The surface that the binder covered on its target, a GIY-YIG nuclease family protein from Xanthomonadaceae, was mostly helical, with a hydrophobic patch bordered by arginines, lysines and histidines. The binder was a nanobody (VHH). Every structure and binding outcome described here came from computation, and none was measured.

Target sequence: MSTKLSTLRESPITVYVLELQDGCYYVGQSCKFRERIYQHFTNKGSAWTRLHPPVKVICAKTVKTRDWKVAERIENRLTIFLMRHHGWTRVRGGFWSNTCEISTARNLEHHNKHSVIESGKRSSLPTNSGGGV

Starting binder sequence: QVQLVESGGGLVQAGDSLRLSCAASGLTFSDAEMGWFRQAPGREREFVASINWLDLTFYGTDSVKGRFAISRDNAKNTMYLQMNSLKPEDTAVYYCAAEDEEGDDDGYSYWGQGTQVTVSS

In silico complex, binder last:
Amino acid sequence: MSTKLSTLRESPITVYVLELQDGCYYVGQSCKFRERIYQHFTNKGSAWTRLHPPVKVICAKTVKTRDWKVAERIENRLTIFLMRHHGWTRVRGGFWSNTCEISTARNLEHHNKHSVIESGKRSSLPTNSGGGV
Amino acid sequence: QVQLVESGGGLVQAGDSLRLSCAASGLTFSDAEMGWFRQAPGREREFVASINWLDLTFYGTDSVKGRFAISRDNAKNTMYLQMNSLKPEDTAVYYCAAEDEEGDDDGYSYWGQGTQVTVSS
Repeated sequence: MSTKLSTLRESPITVYVLELQDGCYYVGQSCKFRERIYQHFTNKGSAWTRLHPPVKVICAKTVKTRDWKVAERIENRLTIFLMRHHGWTRVRGGFWSNTCEISTARNLEHHNKHSVIESGKRSSLPTNSGGGV
Repeated sequence: QVQLVESGGGLVQAGDSLRLSCAASGLTFSDAEMGWFRQAPGREREFVASINWLDLTFYGTDSVKGRFAISRDNAKNTMYLQMNSLKPEDTAVYYCAAEDEEGDDDGYSYWGQGTQVTVSS
């Protein structure tokens, strides 16, 4: 695998999931994880976590490489996983960080995530309290 | 080539337990999202449970929640479904499935052949 020098970070990258108020979730990445979490919890995070204040960090994983493009792929994959199970309207992260539902749906279509959009037409989550979130 | 093989199905009485296994090869198991689905005759295939590479788990319906438990063992490249307090309504062919680790969203890309679970009243 070829890794471009311009994508390497100087410190380890953490991919993480926040449980938010209103049954919402946020997926992010940071090479300054503790500072970034503090920002989210003090209303200085993303637009999504300001709309839906965070409740807790439900998982975090340090990526085995410092290549932020690898971390981005993991972040996107995790975002899609959560969207599939919680409904895409309640989850933001990675390529789908825009709070606007129309923009998010179009970006999901652009990335060939049609099955995620179809499952979200009805808010019938497989299990809300039994999952590991 | 990815291969998923289910085992552990059988005929049991209502109230019994069964543990299904799904042995996986040809994929990086520790990085996979995997799941269980089931299909009864004349019905659409139904999502039962899933587990991802961070051990986050989800369950399909309230009827299986609290009775079924999904787990995995990376050392054995095997996913499990512990099914307790079985009911006749759980009678189905159970399939394991795995998502492509590259993050494609065409749903689960790999499927096993299925194992029959029959619960008699």

Residues were numbered sequentially along each chain, without an antibody scheme. In the starting model, binder CDR2 lay against target Leu78, Phe81 and His85, while CDR3 reached target Arg77, Arg84 and the stretch from Lys113 to Val116. All swaps were made in the binder, each variant being built from and compared with the best design so far, called the parent.

## Variant 1

With serine 50 to histidine, threonine 57 to serine and glutamate 101 to tyrosine, the predicted hold on the target loosened. In the parent, Ser50 hydrogen-bonded to target His85, Glu101 lay against target Arg77 with a backbone hydrogen bond, and Thr57 had no steady partner. The variant could not be placed reliably, and no single swap could be blamed.

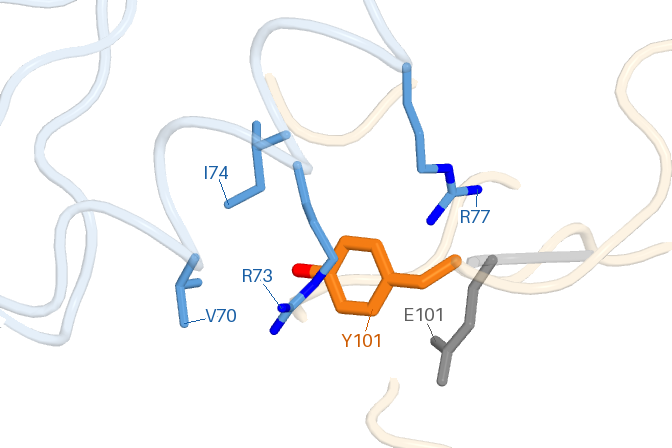
Glutamate 101 to tyrosine is shown near target Arg73, Ile74 and Arg77, with the old side chain gray, the new one orange and target residues blue. These views use one predicted model apiece and draw its polar contacts as dashes; the text counts only contacts that most of the models share.

## Variant 2

Modeling suggested that, upon swapping leucine 54 to glutamate, glycine 103 to serine and aspartate 105 to proline, the binder lost affinity. Leu54 had rested on target Lys61 and Leu78, while Gly103 and Asp105 had supplied hydrogen bonds along target Lys113 to Val116. No dependable pose emerged, so the damage could have arisen in either loop.

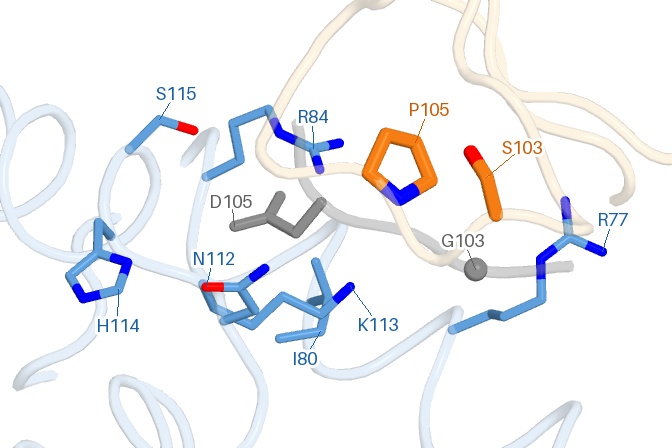
Aspartate 105 to proline and glycine 103 to serine are shown with target Arg84, Lys113 and Ser115.

## Variant 3

Serine 50 to methionine was tried alone, and predicted affinity worsened. Methionine lacks the hydroxyl that had bonded to target His85 and needs more room. Either difference may have mattered, although the new binding geometry was uncertain.

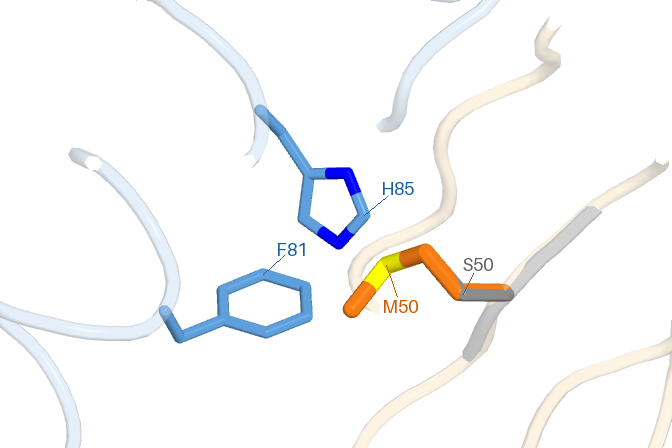
Serine 50 to methionine is laid onto the parent's pose beside target Phe81 and His85.

## Variant 4

With leucine 54 to valine, the modeled grip weakened. Valine is hydrophobic but shorter, and perhaps could not reach target Lys61 and Leu78 as leucine had. No trustworthy pose was available to confirm this.

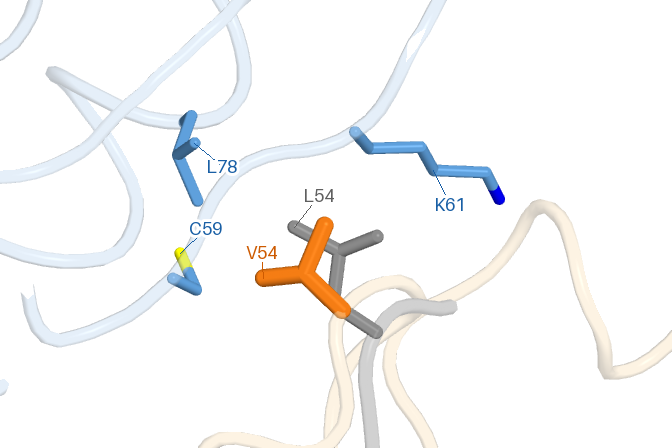
Leucine 54 to valine is shown with target Cys59, Lys61 and Leu78.

## Variant 5

After asparagine 52, glycine 103 and tyrosine 108 were each swapped to aspartate, modeling suggested that the binder roughly retained its affinity. In a different pose, Asp103 kept the backbone hydrogen bond to target Lys113 and added a salt bridge to target Arg73. Position 52 gave up its packing against target Phe81, and position 108 remained peripheral. Gains and losses may have cancelled, and the parent was kept.

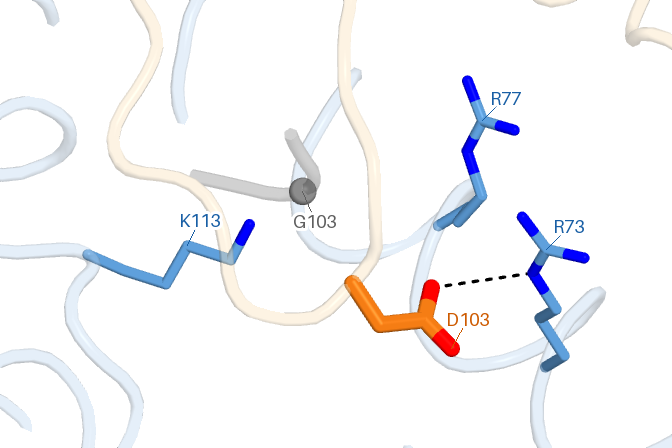
Glycine 103 to aspartate is shown with target Arg73, Arg77 and Lys113, the old binder laid onto the new pose.

## Variant 6

Serine 50 to lysine was paired with asparagine 52 to aspartate, and computed affinity worsened sharply. The original residues had contacted target His85 and Phe81, respectively, and the variant found no convincing pose. Every larger residue tried at position 50 had accompanied a loss, suggesting limited room, though lysine's effect was not isolated.

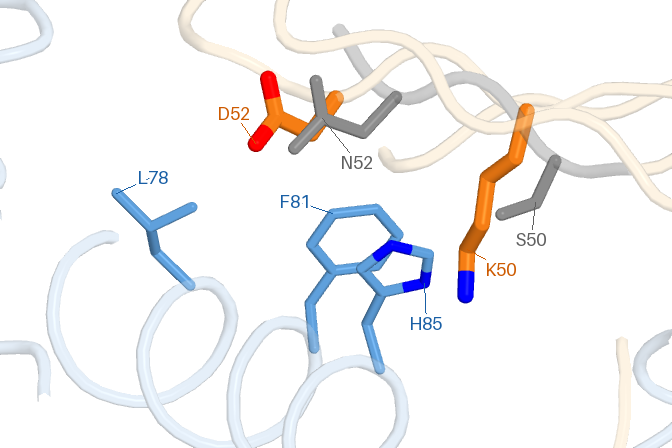
Asparagine 52 to aspartate and serine 50 to lysine are shown with target Leu78, Phe81 and His85.

## Variant 7

With glutamate 102 to lysine, the predicted hold tightened, and this variant became the parent. Neither residue touched the target steadily. The pose shifted, and binder Asp105 lost a hydrogen bond to target Ser115 and its packing against target Val116. The contacts did not explain the gain.

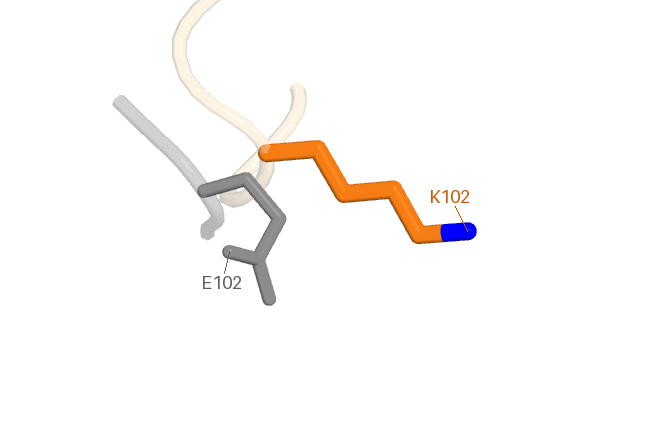
Glutamate 102 to lysine is shown with the old binder laid onto the new pose and no target residue close enough to draw.

## Variant 8

Modeling suggested that, upon swapping tyrosine 108 to glutamate, the binder lost much of its affinity. Tyrosine had only grazed target His85, and the variant could not be positioned with confidence. Because aspartate had been tolerated here alongside other swaps in variant 5, negative charge alone was a doubtful explanation.

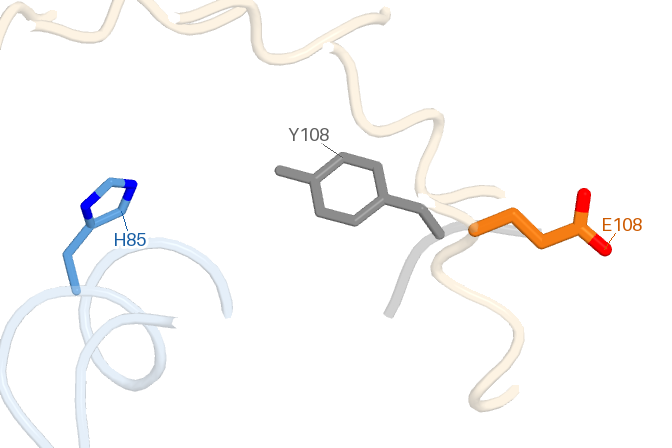
Tyrosine 108 to glutamate is shown beside target His85.

## Variant 9

Alanine 32 to aspartate was introduced, and expected affinity worsened greatly. Both residues merely brushed target Arg77, so the acid earned no salt bridge. The pose shifted, separating binder Leu54 from target Leu78 and binder Leu56 from target Cys59, and breaking the backbone hydrogen bond from Gly103 to target Lys113. The cost was probably indirect.

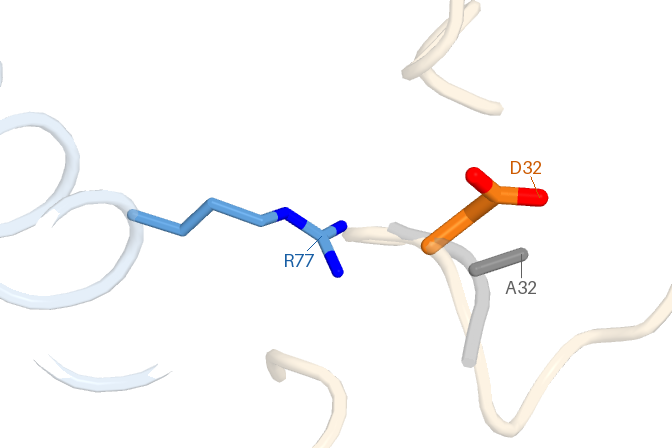
Alanine 32 to aspartate is shown beside target Arg77.

## Variant 10

With glutamate 33 to serine and phenylalanine 58 to methionine, the modeled hold tightened, and both swaps were carried forward. Position 33 surrendered its salt bridge to target Arg84 and most of its contact with target Phe81. Met58 kept phenylalanine's contacts with target His85 and His86 while also reaching Phe81 and Leu82. As the pose shifted, binder framework residues Phe37 and Arg45 met the target loop from Pro126 to Ser129. Broader packing may have outweighed the lost salt bridge, but neither swap was tested alone.

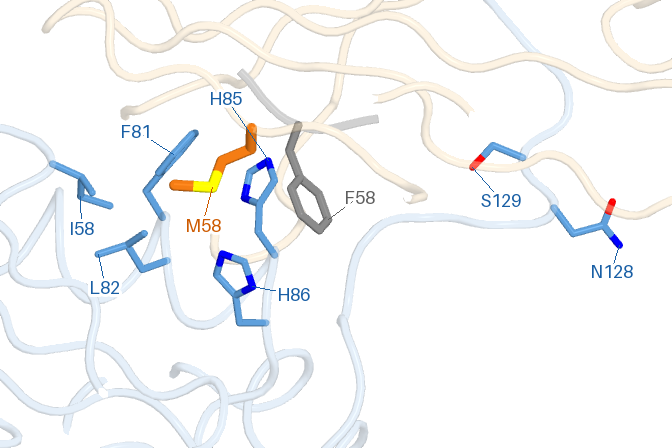
Phenylalanine 58 to methionine is shown with target Phe81, Leu82, His85 and His86.

## Variant 11

Modeling indicated a large loss of affinity upon swapping leucine 56 to isoleucine and aspartate 105 to serine. Ile56 still touched target Cys59 but exchanged Ile58 and Phe81 for Leu78. Ser105 only skimmed target Lys113, lacking aspartate's hydrogen bonds to target Arg84, His114 and Ser115. Binder Asp106 partly stepped in, but Arg45 and Tyr108 lost contacts with the target loop. Either swap could have been responsible.

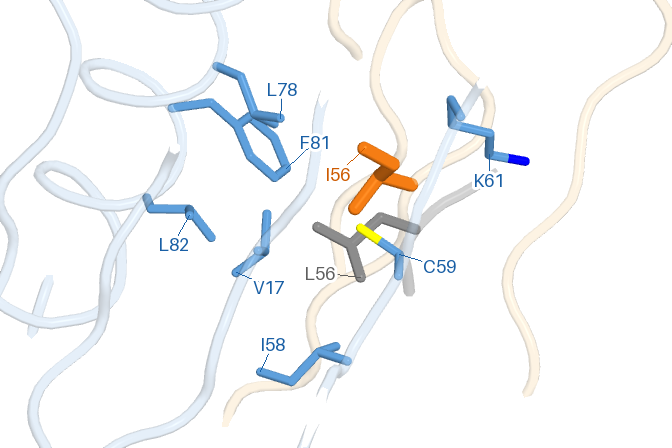
Leucine 56 to isoleucine is shown with target Ile58, Cys59, Leu78 and Phe81.

## Variant 12

Glutamate 99 to isoleucine was tested alone, and predicted affinity worsened. A salt bridge to target Arg84 gave way to simple packing against that arginine. Binder Glu101 took over the charge pairing, apparently without making up the difference.

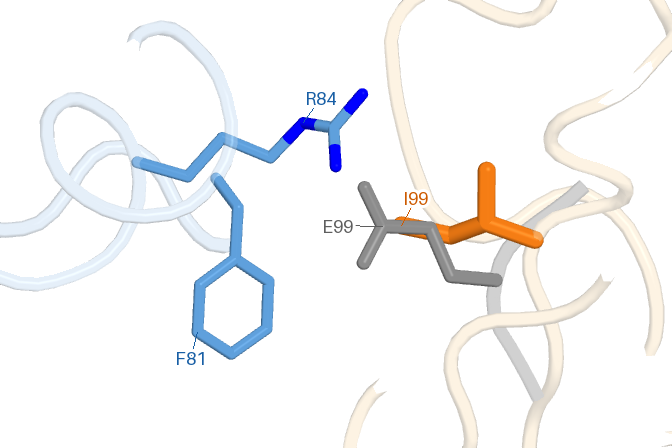
Glutamate 99 to isoleucine is shown with target Phe81 and Arg84.

## Variant 13

With leucine 56 to serine and glycine 107 to tryptophan, the computed hold loosened drastically. Leu56 had nestled against target Ile58, Cys59 and Phe81, whereas Gly107 had scarcely reached target Arg84. Lost hydrophobic surface and added bulk in CDR3 were both plausible causes, and no reliable pose distinguished them.

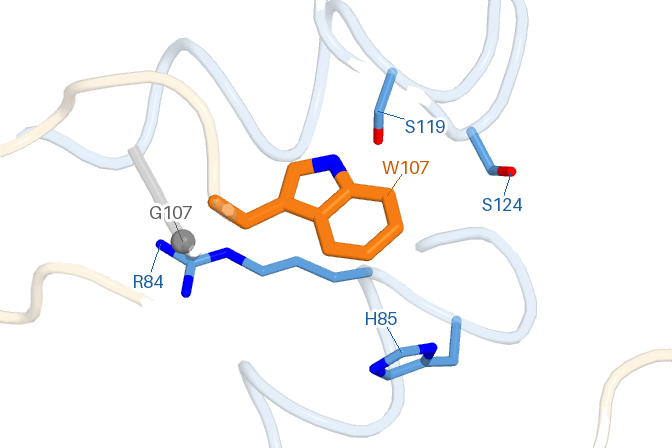
Glycine 107 to tryptophan is shown with target Arg84, His85, Ser119 and Ser124.

## Variant 14

Modeling suggested that, upon swapping only leucine 56 to isoleucine, the binder lost a great deal of affinity. Isoleucine retained target Cys59 and Phe81 but missed Ile58. The pose shifted, CDR3 hydrogen bonds rearranged, and binder Arg45 and Tyr108 lost contacts with target Thr127 and Leu125, respectively. Since leucine and isoleucine are isomers, the site appeared sensitive to where the side chain branched.

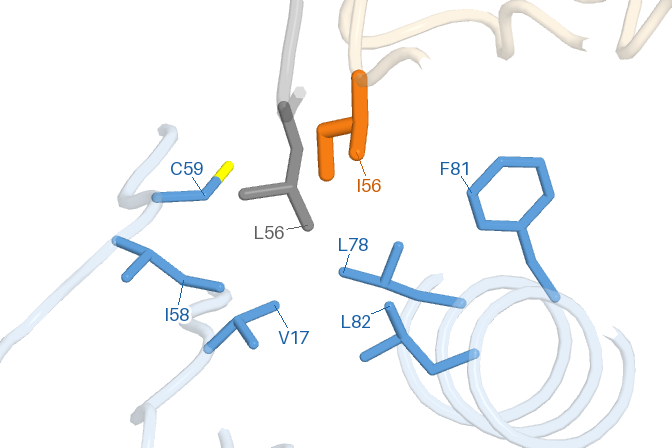
Leucine 56 to isoleucine is shown among target Val17, Ile58, Cys59 and Phe81.

## Variant 15

Aspartate 105 to leucine was introduced, and predicted affinity fell steeply. The hydrogen bonds to target Arg84, His114 and Ser115 vanished, leaving a glancing contact with Lys113, and the shifted binder lost framework contacts with the target loop. Aspartate's carboxylate can accept hydrogen bonds from backbone amides. Leucine cannot, and proline and serine are poor substitutes, which could explain why all three accompanied losses.

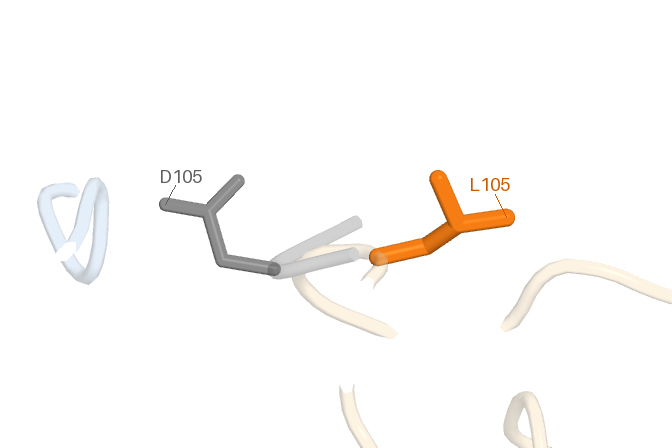
Aspartate 105 to leucine is shown with the old binder laid onto the new pose and no target residue near enough to draw.

## Variant 16

With methionine 58 to leucine and tyrosine 108 to threonine, the modeled grip became far looser. Leu58 touched target Phe81 and His85 but not Leu82 or His86. Thr108 lost tyrosine's packing against target Leu125 and Pro126, and binder Phe37 and Arg45 also lost contacts with that loop. The effects of the two swaps could not be separated.

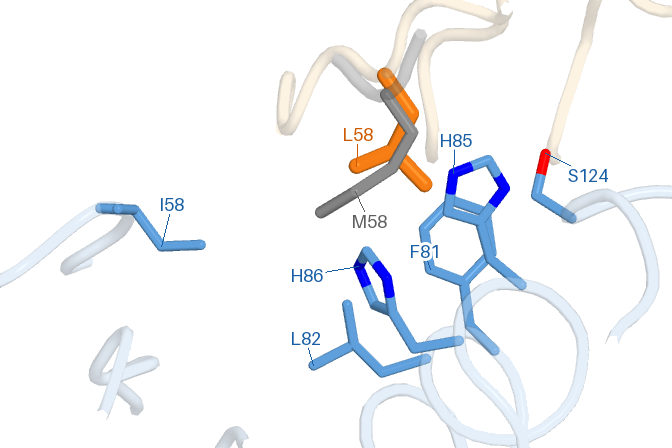
Methionine 58 to leucine is shown with target Phe81, Leu82, His85 and His86.

## Variant 17

Modeling suggested that, upon swapping methionine 58 to proline, glutamate 99 to isoleucine and glutamate 101 to aspartate, the binder gained affinity, and all three were kept. In a shifted pose, Ile99 packed against target Phe81 in place of the salt bridge to Arg84. Asp101 formed a salt bridge with target Arg77, which glutamate had only grazed, and binder Asp31 paired with the same arginine.

Binder Pro58 and Ser50 lay against target Phe81 and His85, although methionine's reach to Leu82 and His86 and the earlier framework contacts were lost. Those contacts thus seemed dispensable here. Ile99 had been unfavorable alone, so its effect may have depended on its neighbors, and no single swap could be credited.

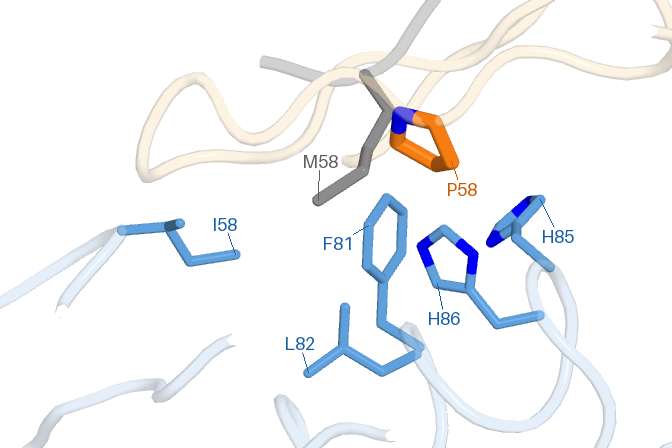
Methionine 58 to proline is shown with target Phe81, Leu82, His85 and His86.

## The best design and the target's preferences

Variant 17 was the best overall and was predicted to bind far better than the starting design. Its net swaps were glutamate 33 to serine, phenylalanine 58 to proline, glutamate 99 to isoleucine, glutamate 101 to aspartate and glutamate 102 to lysine.

Final binder sequence: QVQLVESGGGLVQAGDSLRLSCAASGLTFSDASMGWFRQAPGREREFVASINWLDLTPYGTDSVKGRFAISRDNAKNTMYLQMNSLKPEDTAVYYCAAIDDKGDDDGYSYWGQGTQVTVSS

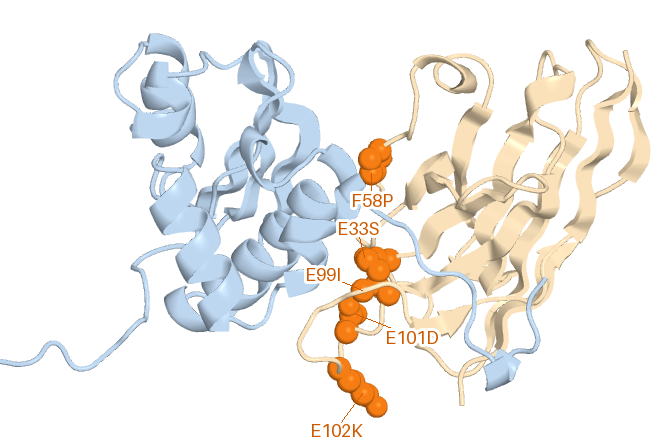
The whole final complex is shown with the target pale blue, the binder pale orange and side chains that differ from the start as orange spheres.

The predictions favored a hydrophobic center with an acidic rim. In the confidently modeled final interface, binder Trp53, Leu54, Leu56, Pro58 and Ile99 covered the target patch formed by Ile58, Cys59, Leu78, Phe81 and His85. Leucine was preferred at binder positions 54 and 56, and a small serine at 50. Around this center, binder Asp31 and Asp101 paired with target Arg77, Asp106 paired with target Lys113, and Asp105 hydrogen-bonded to target Arg84 and Ser115. Binder Tyr108 offered packing against target Arg84 and His85, with a hydrogen bond to the latter.

The predictions disfavored beta-branched residues at binder positions 54 and 56, larger residues at 50, replacement of Asp105, and glutamate at 108. Despite the basic surface, they also disfavored aspartate at 32, so acids appeared most useful where they could actually reach a partner.